# Mutating a minibinder against a DUF4351 domain-containing protein

Target, a bacterial DUF4351 domain-containing protein: MPYLSTIERMAIKRGFEKGRSEGRSEGRSEGQALGQAELLARILRRRFGELPAWAERRLAQATSVQLEGWTDRVLDAATLEAVFD

Starting binder: SKKERDAVYEEAKSTTEKREKALKKSNFSKKDKKRLKKILKKMKKTLKKFKKVSKSSSSGAKEKLKKLIQELGKLMYQFDRAFKKAAKEKAAAS

The predicted pose of the binder on its target:
Amino acid sequence: MPYLSTIERMAIKRGFEKGRSEGRSEGRSEGQALGQAELLARILRRRFGELPAWAERRLAQATSVQLEGWTDRVLDAATLEAVFD
Amino acid sequence: SKKERDAVYEEAKSTTEKREKALKKSNFSKKDKKRLKKILKKMKKTLKKFKKVSKSSSSGAKEKLKKLIQELGKLMYQFDRAFKKAAKEKAAAS
């Protein structure tokens, strides 16, 4: 996937492999969450530049519920920290 | 706000365009290219809806925008999975 960085490709590969080990339905949900987290991370980098380590960790460990809330805030938040509240 | 919504749109558009360029440069089969183009078409439709809704001041606009971002993330995953599968199939044929 030439449109992804090496780090992003590795994260997506881990998500695909986890999905296969946990079953097809669960793997699709996990992988769709990874796609949502990738989009959100790209939006945050466009708005705020390079992300601090704490933000990278939050995104890497995000649940679907967290991503939903953060996506809602990214539409209105003025600061990076406000997105993750 | 308009500034925050514009940033979301521009990044979503940018990553969609990068995927389209990667597909155009690929040597995938006609069947795999058709499948991936169908997903890109859905992504482009979602982007158009996002742009239109982002201009609205209606009370439901933010909830619609959130759902469109979520839909785009799902489509990006579907594209990436299909792209990886097509690339693996092409490598195995060589």

Every structure and binding outcome here is a computed prediction, not a measurement.

## L65F, K66L and F83Y

How do L65F, K66L and F83Y affect complex formation?

Result: It is predicted to be strongly disfavoured, so the starting design remains the incumbent, our best so far. In binder helix 3, Lys66 touches target Glu68, Thr71 and Asp72, while leucine reaches only Thr71. The other two positions keep their partners. Removing a positive charge beside two acids may hurt, though this mutant cannot isolate that.

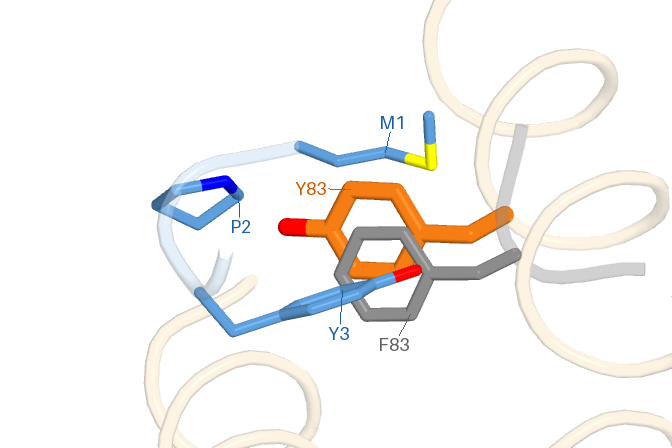
F83Y beside target Met1, Pro2 and Tyr3, with the old side chain gray, the new orange and target residues blue. Dashes in these pictures mark polar contacts in a single prediction; the text counts only contacts that most of the models share.

## R19Y

Does R19Y improve or worsen binding?

Result: It improves predicted binding and is carried forward. In binder helix 1, Arg19 touches target Tyr3 and forms a salt bridge with Glu38. Tyrosine finds no lasting partner, so the contacts don't readily explain the gain.

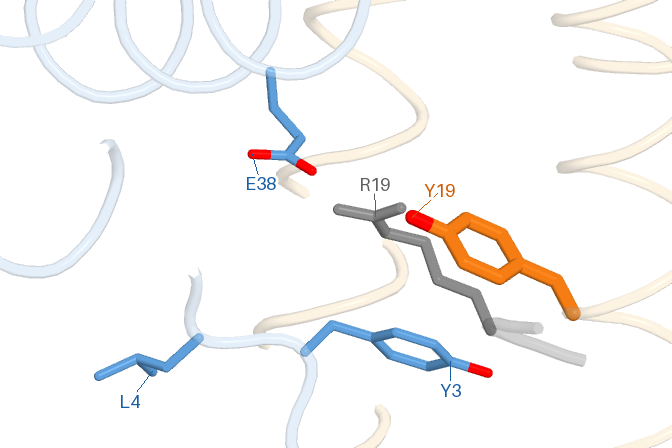
R19Y near target Tyr3, Leu4 and Glu38.

## E4Y and Q70L

E4Y with Q70L beats the incumbent: agree or disagree?

Result: Agree, it is predicted to bind better, and both mutations stay. Binder Tyr4 gives up glutamate's salt bridge to target Arg47 but keeps its neighbours and adds Ala77 and Ala78. Binder Leu70 extends from target Gln36 to Glu68 and Thr71. Broader packing at either site could be responsible.

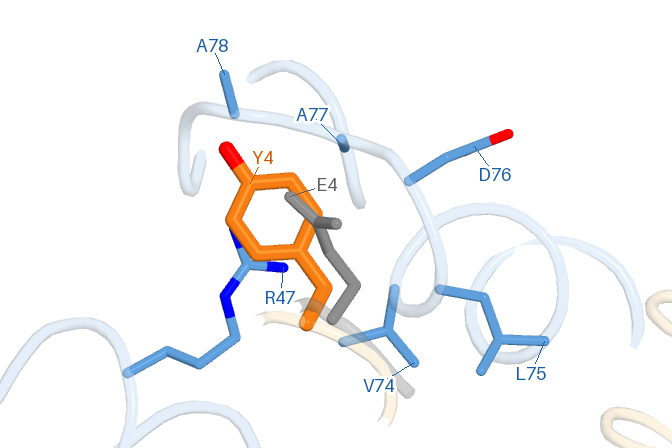
E4Y beside target Arg47 and Val74 through Ala78.

## Y4A and T15V

Is Y4A with T15V a neutral change?

Result: Yes, predicted binding is similar, and the incumbent stays. Binder Ala4 retains only target Arg47 and Leu75, while binder Val15 settles against target Arg42. The effects may cancel, or both may be small.

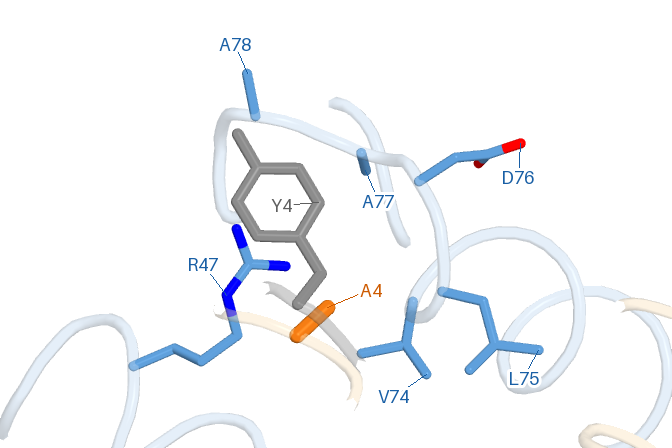
Y4A beside target Arg47 and Val74 through Ala78.

## K62D, K66N and Q78Y

What do K62D, K66N and Q78Y do to complex formation?

Result: It is predicted to be disfavoured. Replacing the binder's lysines removes salt bridges to target Glu68, Asp72 and Asp76, and Asp62 brings negative charge toward that acidic patch. This probably outweighs binder Tyr78's new hydrogen bond to target Gln32.

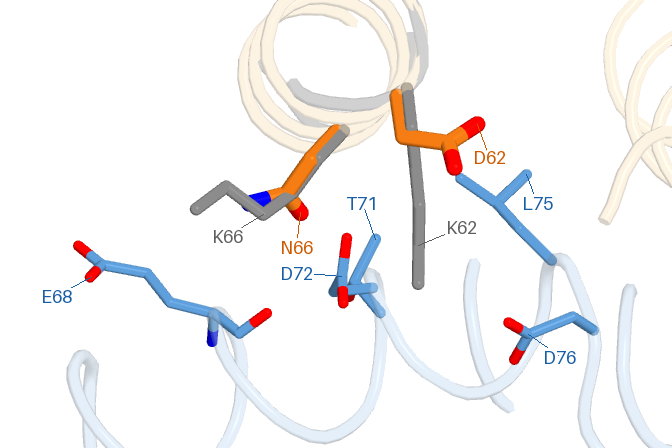
K66N and K62D near target Glu68, Asp72 and Asp76.

## F50M

Will F50M help or hurt binding?

Result: Neither; it is predicted to be neutral and is not kept. Phe50, in binder helix 2, only grazes target Leu75, so methionine's lack of contact presumably costs little.

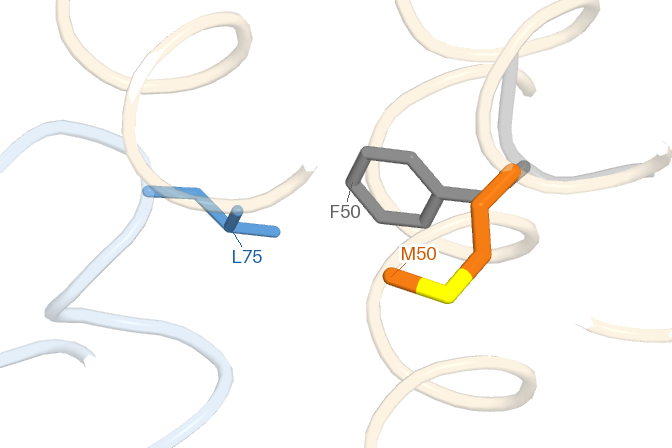
F50M near target Leu75.

## Y77G, Q78D and D80N

Would you agree that Y77G, Q78D and D80N make a better binder?

Result: Yes, predicted binding improves, and this mutant becomes the incumbent. Binder Asp78 gains a salt bridge to target Arg28 and a hydrogen bond to Gln32. Binder Asn80 removes a negative charge near target Glu8, while binder Gly77 surrenders the ring's packing on target Gly31 and Gln32. Better charge matching is a plausible explanation.

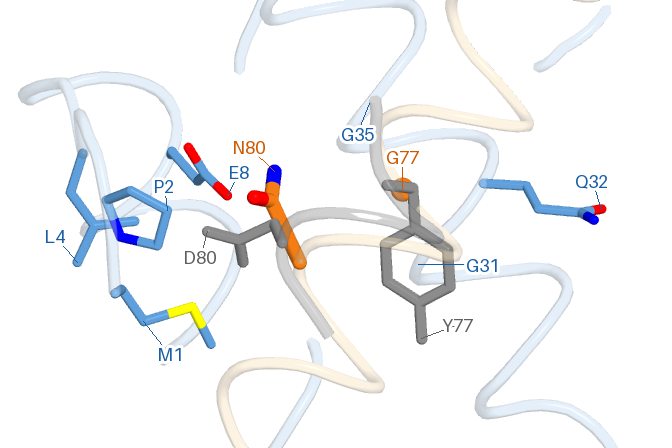
Y77G and D80N near target Leu4, Glu8, Gly31 and Gln32.

## S1F

Is S1F neutral for binding?

Result: No, it is predicted to be detrimental. Ser1, at the binder's tip, makes a backbone-to-backbone hydrogen bond with target Leu75. Phenylalanine loses it, perhaps because its bulk shifts the chain end.

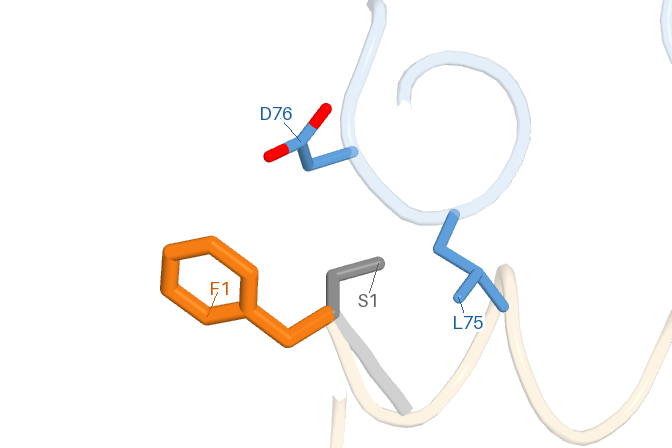
S1F beside target Leu75 and Asp76.

## T15E and L70F

How does complex formation respond to T15E and L70F?

Result: It is predicted to be disfavoured. Binder Glu15 pairs with target Arg42, and binder Phe70 trades target Thr71 for Leu67. Meanwhile, binder Ser1 loses its hydrogen bond and Tyr4 loses target Ala77 and Ala78, suggesting that the binder sits differently.

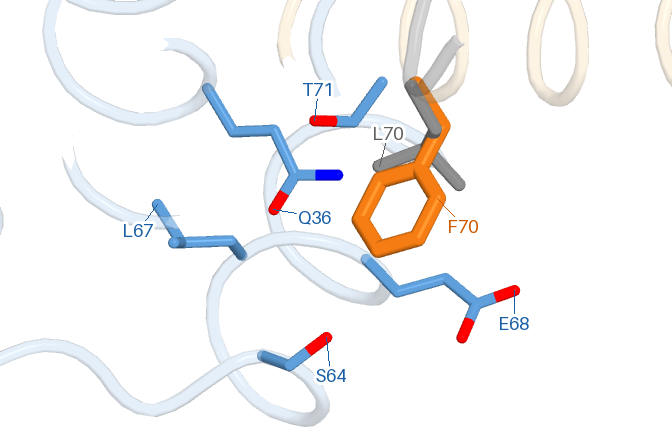
L70F among target Gln36, Leu67, Glu68 and Thr71.

## K18F

Does K18F strengthen or weaken binding?

Result: Neither, in the prediction, so the incumbent stays. Phenylalanine still rests on target Tyr3. It removes a positive charge near target Arg42 but loses a backbone hydrogen bond to Tyr3, possibly an even trade.

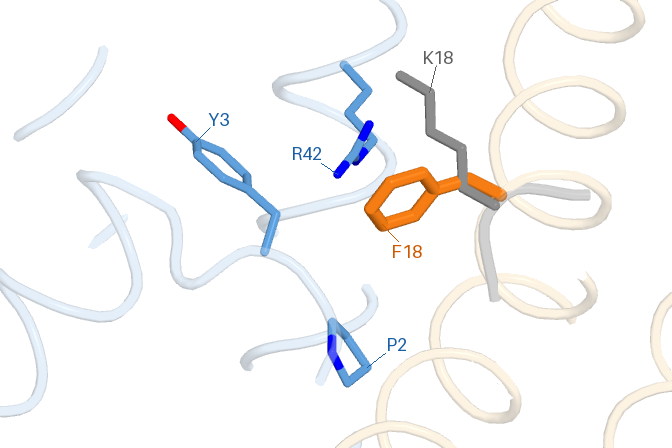
K18F near target Pro2, Tyr3 and Arg42.

## Y4Q, A22Y and L65T

Y4Q, A22Y and L65T together outperform the incumbent: true or false?

Result: False; predicted binding is worse. Binder Tyr22 and Thr65 gain contact with target Tyr3 and Leu75 respectively, but binder Gln4 merely brushes the patch tyrosine covered. That loss may contribute, along with binder Ser1's vanished hydrogen bond.

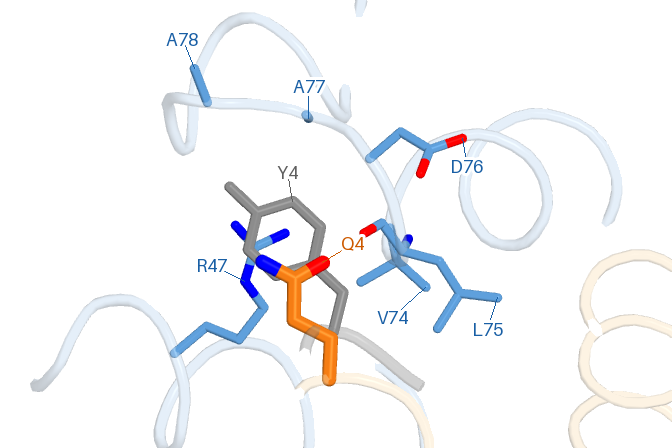
Y4Q beside target Arg47 and Val74 through Ala78.

## S14T, Y19F and G77A

Do S14T, Y19F and G77A leave binding unchanged?

Result: No, modelled binding worsens. Binder Thr14 stays peripheral, and Ala77 meets target Gln32. Binder Tyr19, which by now touches target Tyr3, becomes a phenylalanine touching target Met1. Binder Met76 and Arg81 lose some packing, but no single cause stands out.

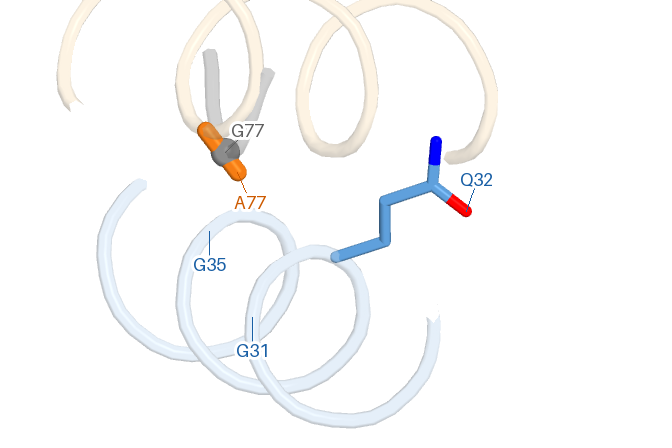
G77A near target Gly31, Gln32 and Gly35.

## G73Y

What does G73Y mean for complex formation?

Result: It is predicted to be strongly disfavoured, and no reliable bound arrangement emerges. Binder Gly73 lies close to target Gln32, Gly35, Gln36 and Leu39. Glycine lets helices approach closely, and there is probably no room for a ring.

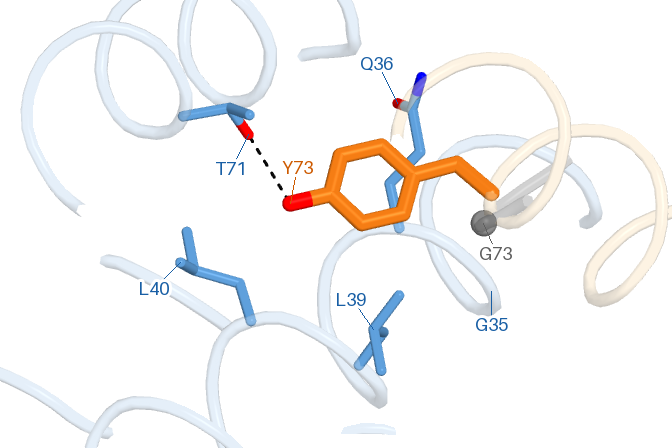
G73Y among target Gly35, Gln36, Leu39, Leu40 and Thr71.

## G77H and R81E

Is binding better or worse with G77H and R81E?

Result: Neither; the prediction is about level, and the incumbent stays. Binder His77 hydrogen-bonds to the backbone of target Gly31, perhaps offsetting binder Arg81's lost contacts with target Gly27 and Arg28. Position 77 can evidently hold more than glycine.

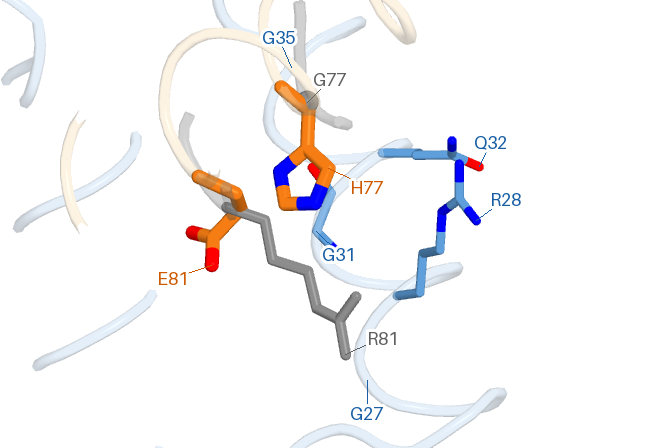
G77H and R81E near target Gly27, Arg28, Gly31 and Gln32.

## K18P and L70F

K18P with L70F binds better than the incumbent: agree or disagree?

Result: Disagree; it is predicted to bind worse. Binder Pro18 loses target Tyr3 and may distort helix 1. Binder Phe70 again swaps target Thr71 for Leu67, with the same losses at binder Ser1 and Tyr4. The repetition casts suspicion on L70F without isolating it.

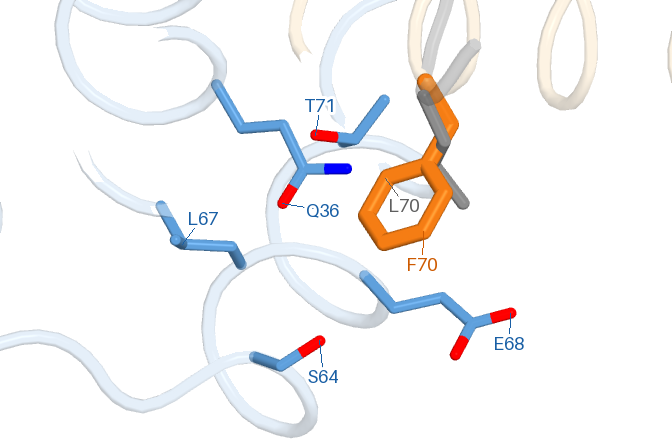
L70F beside target Gln36, Leu67, Glu68 and Thr71.

## Y4E, K66H and L70Q

Are Y4E, K66H and L70Q neutral together?

Result: No, they are predicted to be detrimental. Binder Glu4 regains its salt bridge to target Arg47, and binder His66 hydrogen-bonds to target Asp72. However, positions 4 and 70 pack less widely, and binder Lys62 loses its bridge to Asp72. Those losses seem to dominate.

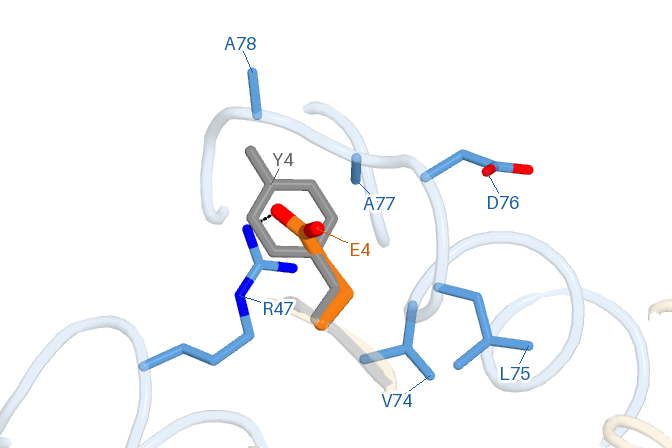
Y4E beside target Arg47 and Val74 through Ala78.

## R5H, Y19R and K74Y

How do R5H, Y19R and K74Y change complex formation?

Result: It is predicted to be disfavoured. Binder His5 meets target Leu75, and binder Arg19 pairs with target Glu38 again. Binder Tyr74 hydrogen-bonds to target Arg28, which loses its salt bridge to binder Asp78. Competition for Arg28 could matter, as could undoing R19Y.

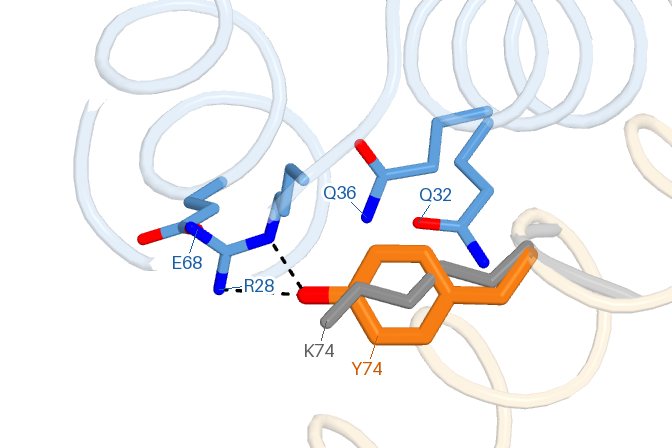
K74Y among target Arg28, Gln32, Gln36 and Glu68.

## What this target wants from a binder

The best design carries E4Y, R19Y, Q70L, Y77G, Q78D and D80N. It has a confidently modelled interface and is predicted to bind far better than the start.

Final sequence: SKKYRDAVYEEAKSTTEKYEKALKKSNFSKKDKKRLKKILKKMKKTLKKFKKVSKSSSSGAKEKLKKLILELGKLMGDFNRAFKKAAKEKAAAS

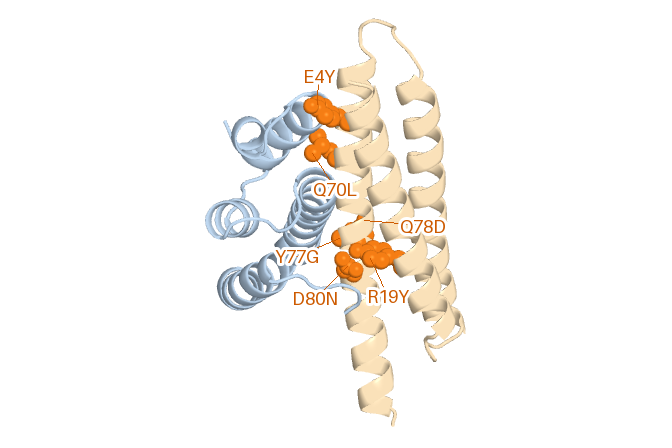
The final complex, with the target pale blue, the binder pale orange and mutated side chains as orange spheres.

Binder helices 1 and 3 carry the interface. Along helix 1, the predictions favor Tyr19 over arginine, the only gain traced to one mutation. They also lean toward Tyr4 spread across target Arg47 and Leu75 through Ala78, although alanine is tolerated alongside T15V. Just before the helix, they prefer Ser1 with its backbone hydrogen bond.

Along helix 3, they favor Lys62 and Lys66 facing the target's acidic patch, leucine at 70, tiny Gly73, Asp78 near target Arg28 and neutral Asn80. Apart from Gly73, these preferences rest on combined mutations. Binder Glu11 pairs with target Arg46, and binder Ile69, Leu72 and Met76 supply hydrophobic packing, but their importance is untested.

Above all, the predictions argue against a bulky ring at binder position 73, and against combining L65F, K66L and F83Y. They also discourage phenylalanine at position 1 and probably at 70, and warn against gaining a salt bridge at the expense of established packing.